Our target is a DNA repair protein, an MmcB-related protein from Alphaproteobacteria.

Target sequence: MEQTDVMSLDDTASAANPRIDDAQALMRGAARLLWHMGFSAIPEFILPDGRRADLAALGRKGEIIIVEIKSGIADFRADSKWTNYAGYCDRLYFAVSERFPRDVIPDDAGLIIADGFGGAIIRESPVLTLAPARRKALTLRFARAAADRLMRVGEPGTDTSPASA

Starting minibinder: EDYLKVEMKIKKGDKEFRITAYRYKDRDGKYKWYIMLYPDGNPDDLYQSKTLDRDLSLEEFLEYIRKQLPDTEFTFEVKQ

Backbone model:
């Protein structure tokens, strides 16, 4: 059956949708985009240096993507953590809402427009340098983090925080 | 930049809705459409969005929207 009702205006009165600039909505939309691109994504991924990436994704051929979620202009301060991720991925994107002013976003990373339902890459990331030994370590860390979180999902009372990864 | 941005105003009766849509190129070199529908009078409240996995030209996209939203009138503008 065609999804003609997905665009139906008759449903506008009943929807309680997340606000377009909600950080959790941006996270979900960016992750869905990555999944449709063939990546496996996990949120709040702990890097070997202890920093936490908002989203990390692993491709079928070992490509590593980091996505940093920015819900407001205040998230772009001089002490931003985004530059610290360049050595830990092949590509780096910011994910922002359609309403976000784009001129404050650094132009040396990719750009995703997202909402709670999905997103689109409107600026491709340059390919960054990722050392082979670091790729191996990150891939193992990703696999262990994903496996540990999977085992915790089904357990009553288990904290699902990704900090243990 | 390998995307096309389209903004639409859609009228159904005395209500006005808006669509913001991007035609963008995925990693495989294929074009898709990211479509956001906003309710009348509230530019900050997204009603829904959809990714259409079809390489439509602008004209084909406008026809797709016409079929999805019958009994409406719309205008559109191509943006940067």
């Amino acid at each position: 059956m065609e999804q003609t009702d997905v665009m139906s205006l008759d449903d506008t009165a009943s929807a309680a949708n997340p606000r377009i600039d909600d950080a959790q909505a941006l996270m979900r939309g960016a992750a869905r985009l990555l999944w449709h691109m063939g990546f496996s994504a996990i949120p709040e991924f702990i890097l070997p240096d202890g920093r936490r990436a908002d989203l990390a994704a692993l491709g079928r051929k070992g490509e590593i993507i980091i996505v940093e979620i920015k819900s407001g202009i205040a998230d772009f301060r001089a002490d931003s953590k985004w530059t610290n991720y360049a050595g830990y991925c092949d590509r780096l994107y910011f994910a922002v809402s359609e309403r976000f002013p784009r001129d404050v976003i650094p132009d040396d990373a990719g750009l995703i427009i997202a909402d709670g339902f999905g997103g689109a890459i409107i600026r491709e990331s340059p390919v960054l340098t990722l050392a082979p030994a670091r790729r191996k370590a990150l891939t193992l860390r990703f696999a262990r983090a994903a496996a540990d979180r999977l085992m915790r999902v089904g357990e009553p009372g288990t904290d699902t925080s990704p900090a243990s990864a | 930049e390998d995307y096309l941005k389209v903004e639409m105003k859609i009228k159904k009766g005395d209500k006005e809705f808006r669509i913001t849509a991007y035609r963008y190129k995925d990693r495989d070199g294929k074009y898709k459409w990211y479509i956001m529908l906003y309710p009348d009078g509230n530019p900050d409240d997204l009603y829904q969005s959809k990714t259409l996995d079809r390489d439509l030209s602008l004209e084909e996209f406008l026809e797709y929207i016409r079929k999805q939203l019958p009994d409406t009138e719309f205008t559109f503008e191509v943006k940067q």

The structures and binding effects that follow may be plausible, but they are all computed, not measured.

We begin with Y3R/I65G, which probably impairs binding, according to the prediction. The binder's loop residue Y3 hydrogen-bonds to target R102 and rests on target I122. Arginine keeps the I122 contact but puts positive charge beside R102, while glycine may loosen the binder's helix. Either could be responsible, and the starting design remains the current lead.

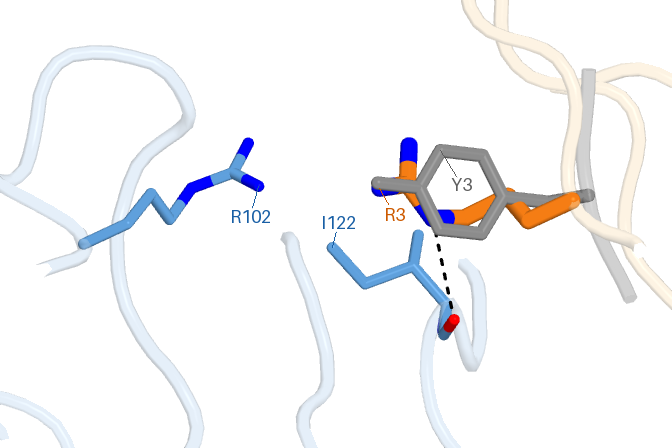
Y3R beside target R102 and I122, with the old side chain gray, the new one orange and target residues blue. In every panel, a dashed line is a polar contact in that particular model; some don't hold up in repeat predictions, and the text doesn't count them.

The D28N variant's predicted binding parallels the current lead's. Neither side chain holds a steady contact from this binder loop, which may be why the charge is dispensable. We keep D28.

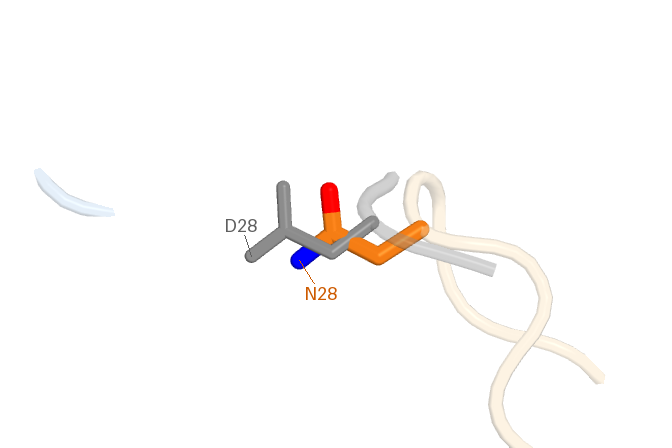
D28N, with no target residue near enough to draw.

Once F17N/Q68M is introduced, the modelled interaction persists essentially unaltered. On the binder's second strand, F17 lies against target L9 and T12. Asparagine still reaches L9 and hydrogen-bonds to T12, perhaps compensating for the ring. Binder position 68 only grazes the target either way, and neither substitution is kept.

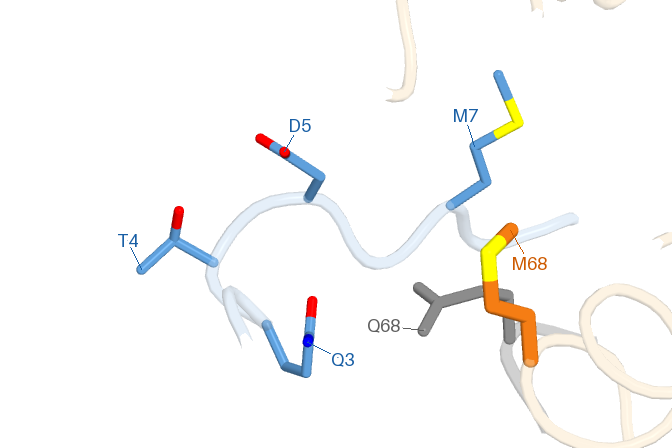
Q68M near target Q3, T4, D5 and M7.

T20R/Q48I is expected to impair binding. On the binder's strands, position 20 exchanges packing against target E98 for a salt bridge, and position 48 still meets target F117. A salt bridge sounds attractive, but burying charge has a cost, and binder K12 loses its own bridge to target D10. We cannot separate the two substitutions, and both are dropped.

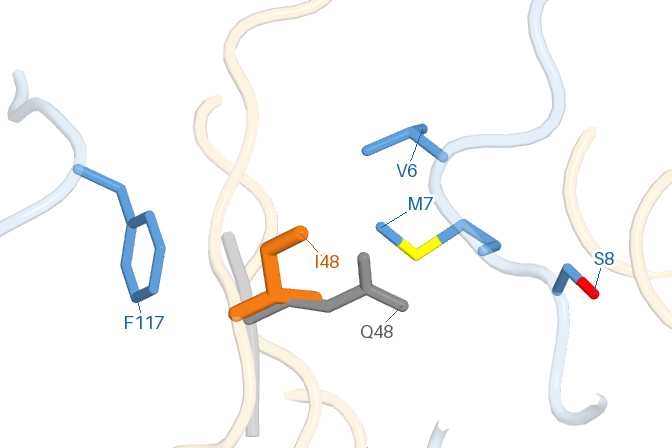
Q48I among target V6, M7, S8 and F117.

In the model, the Y22W/Y47S variant falls far short of the current lead. Binder Y22 hydrogen-bonds to target E98 and R102 and leans on I122, while binder Y47 covers target D11, T12 and A15. Tryptophan lacks the hydroxyl and serine lacks the ring, so either loss could matter. The variant has no reliable placement on the target, and we keep both tyrosines.

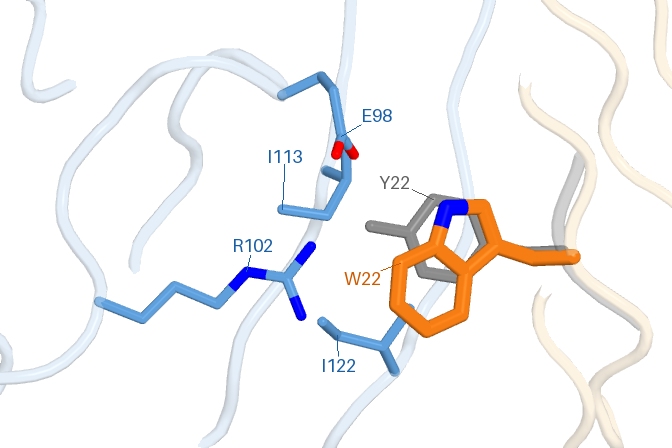
Y22W laid onto the earlier pose, with target E98, R102, I113 and I122.

With R18Q/Q68H in place, the predicted interaction holds about steady. Binder position 18 has no lasting contact before or after. Histidine, on the binder's helix, settles against target V6, apparently to little effect, so the current lead stays.

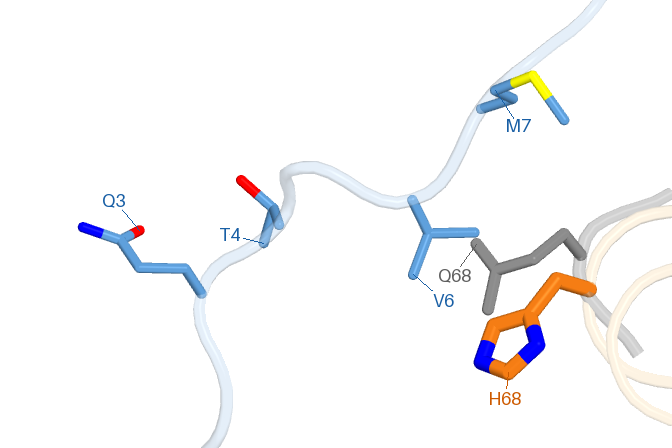
Q68H near target Q3, T4, V6 and M7.

Y24D probably impairs binding severely, the model suggests. From the binder's second strand, Y24 rests on target A120, and with aspartate the complex can no longer be placed with confidence. The likely lesson is that this nonpolar patch wants covering and offers a short, charged side chain little in return. We discard it.

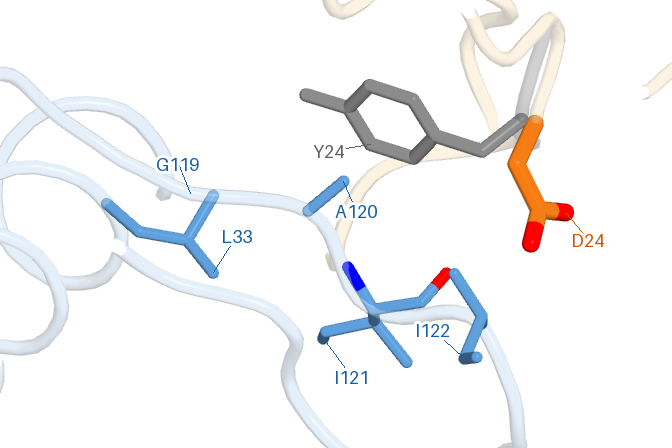
Y24D laid onto the earlier pose, with target L33, G119, A120, I121 and I122.

The R27H variant is predicted to bind about as well as the current lead. The binder's loop residue R27 touches target M37 and pairs with E63, but also lies close to the target's positive R91. Histidine gives up both the attraction and the repulsion and sits against M37 and F39. The changes may cancel, and R27 stays.

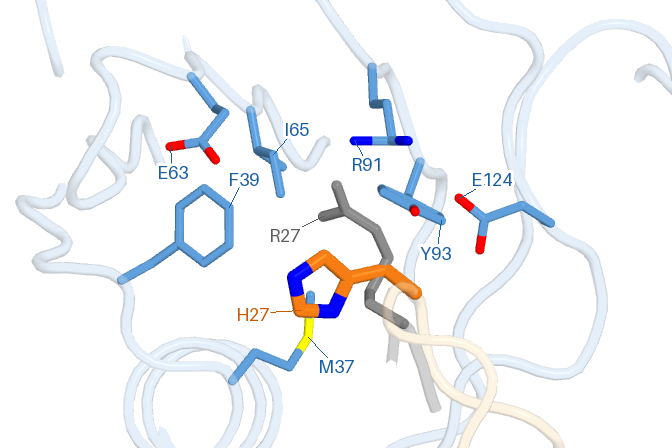
R27H among target M37, F39, E63 and R91.

Once I10L/Y24M is introduced, the computed interaction weakens sharply. Binder I10 only brushes target L9, whereas Y24 covers target A120, and the variant yields no trustworthy arrangement. Perhaps flexible methionine cannot replace a flat ring, though leucine could also disturb the binder's first strand. Neither is retained.

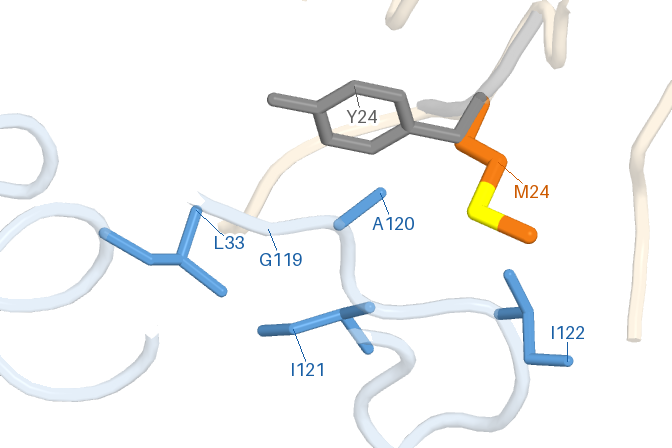
Y24M laid onto the earlier pose, with target L33, G119, A120, I121 and I122.

K50R probably makes no difference to predicted binding. On the binder's fourth strand, lysine just reaches target V6, while arginine lies along V6 and M7 and hydrogen-bonds to the backbone of D5. The target's N-terminal tail may be too mobile to reward these contacts. We pass over it.

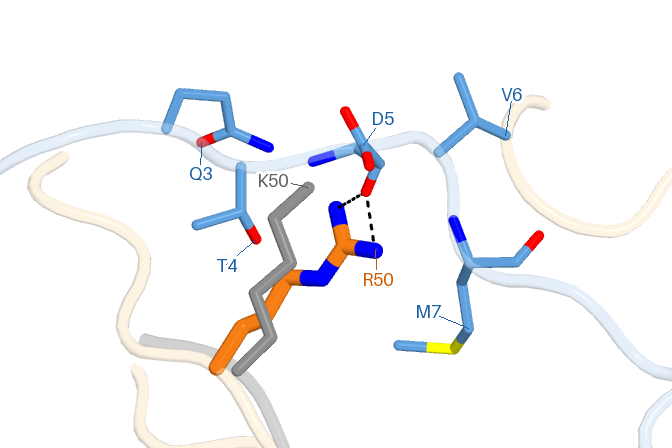
K50R beside target D5, V6 and M7.

The R18S variant's modelled binding matches the current lead's. Like arginine and glutamine at this binder strand position, serine finds no steady partner, so the site seems permissive. R18 remains.

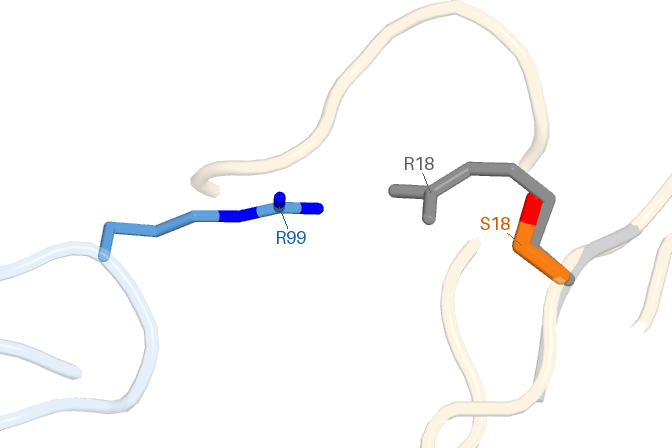
R18S near target R99.

After K50H/Q68R, the interaction is expected to persist much as before. Binder H50 rests on target V6, and binder R68 forms a salt bridge with target D5. Again, extra contacts with the tail bring no evident gain, and we leave both behind.

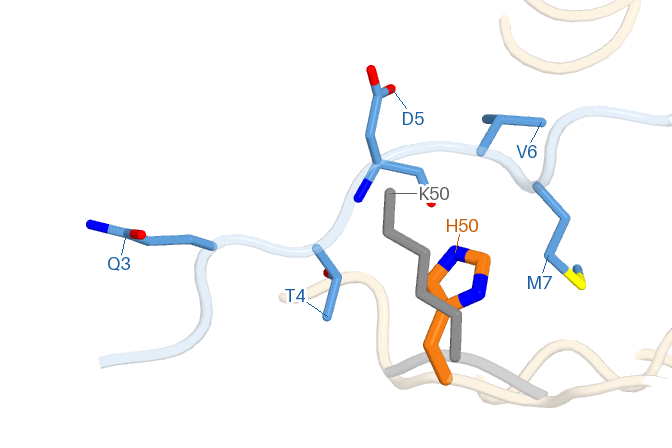
K50H near target Q3, T4, D5, V6 and M7.

L69F is predicted to make no real difference. Leucine and phenylalanine both meet target M7 and L9 from this binder loop, so the larger group seems to do the same job. The starting design is still the current lead.

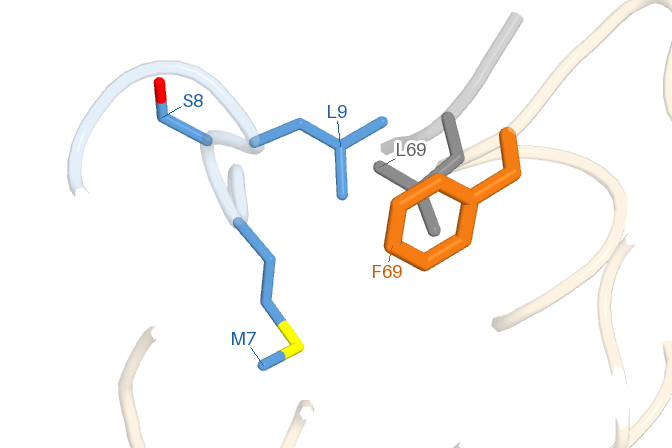
L69F beside target M7, S8 and L9.

The Y24F/R27L variant outperforms the current lead in predicted binding. Binder position 24 keeps its ring, sheds its hydroxyl, and now touches target L33 and I121 as well as A120. Binder L27 gives up the salt bridge to target E63, escapes the repulsion from R91, and nestles against M37, F39, R91 and I121. Together they plausibly cover a hydrophobic patch more fully, though this step cannot apportion the credit. We carry both forward.

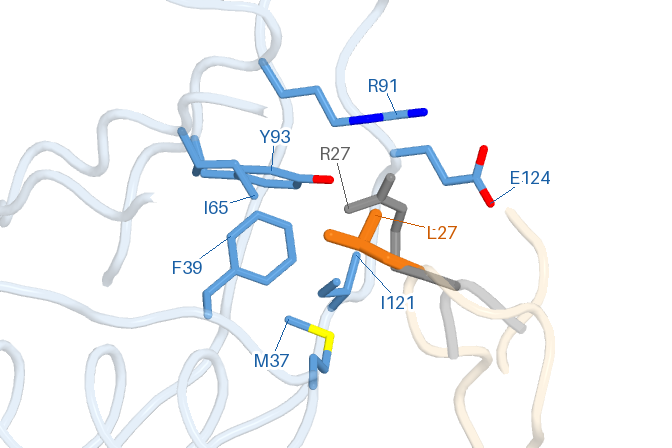
R27L among target M37, F39, R91 and I121.

Once T20I is added, the modelled interaction strengthens. Both side chains lie against target E98, so the contacts alone do not explain the gain. Isoleucine keeps the branched shape that suits a strand and may fit better against the glutamate's nonpolar stem, which would be consistent with the earlier arginine variant's result. T20I joins the current lead.

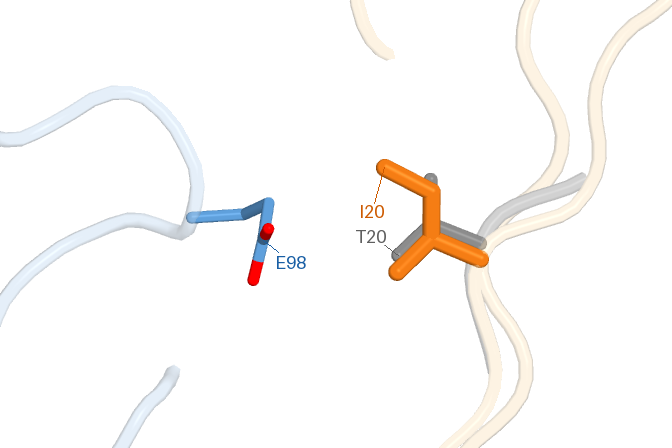
T20I against target E98.

T75E probably leaves binding unchanged, going by the prediction. This position on the binder's fifth strand makes no steady target contact with either side chain, and we keep threonine.

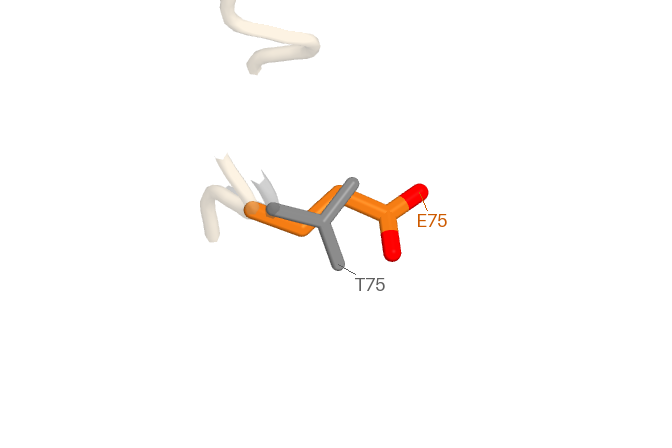
T75E, with no target residue close enough to show.

The Y34G/Y47M variant's computed binding badly underperforms the current lead's. From the binder's third strand, Y34 lies across target I113 to D115 and G118 to A120, hydrogen-bonding to D115 and its backbone. Glycine loses all this and merely grazes target H36. Binder M47 loses the tyrosine's hydrogen bond and packing with target D11, and the whole binder shifts. Y34 looks like the larger loss, but neither substitution is tested alone, and both are dropped.

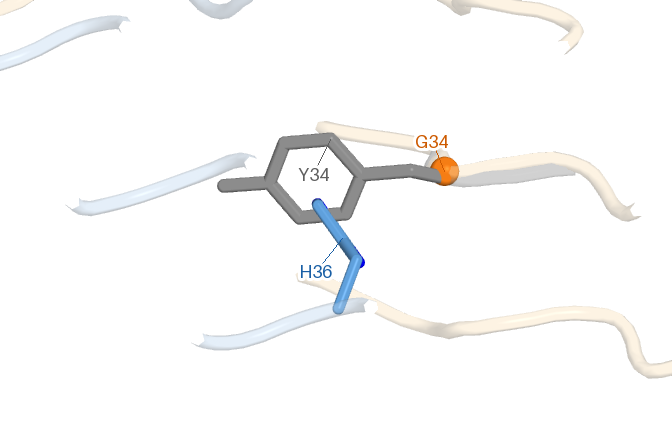
Y34G near target H36, with the old binder laid onto the new pose.

The best design overall therefore carries T20I/Y24F/R27L. It is predicted to bind far better than the starting design, with a confidently modelled interface.

Final minibinder: EDYLKVEMKIKKGDKEFRIIAYRFKDLDGKYKWYIMLYPDGNPDDLYQSKTLDRDLSLEEFLEYIRKQLPDTEFTFEVKQ

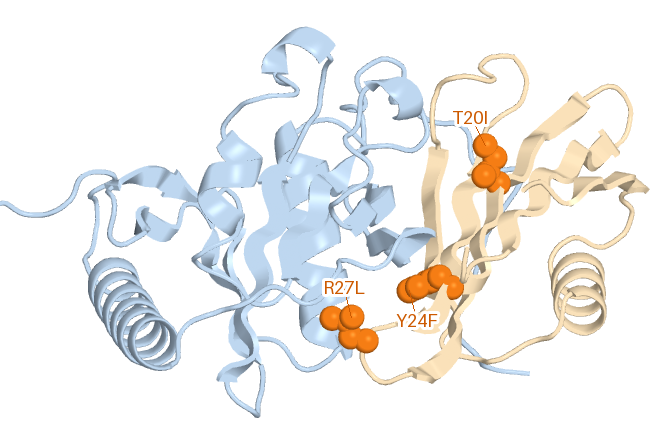
The final complex, with the target pale blue, the binder pale orange and the changed side chains as orange spheres.

So what does this target want? The predictions favor nonpolar cover over its L33, M37, F39, A120 and I121, supplied by phenylalanine at binder position 24 and leucine at 27. They favor isoleucine at binder 20, against target E98. They also support keeping the binder's tyrosines, though each is only ever replaced alongside another residue: Y22 at target E98 and R102, Y34 at D115, Y47 at D11, and Y3 on I122.

They argue most clearly against aspartate at binder 24, and more tentatively against methionine there, arginine at 3 or 20, and glycine at 34. Added contacts with the target's N-terminal tail earn little in these models, as do substitutions at binder 18, 28 and 75. The predicted gains come from making side chains already at the interface more hydrophobic.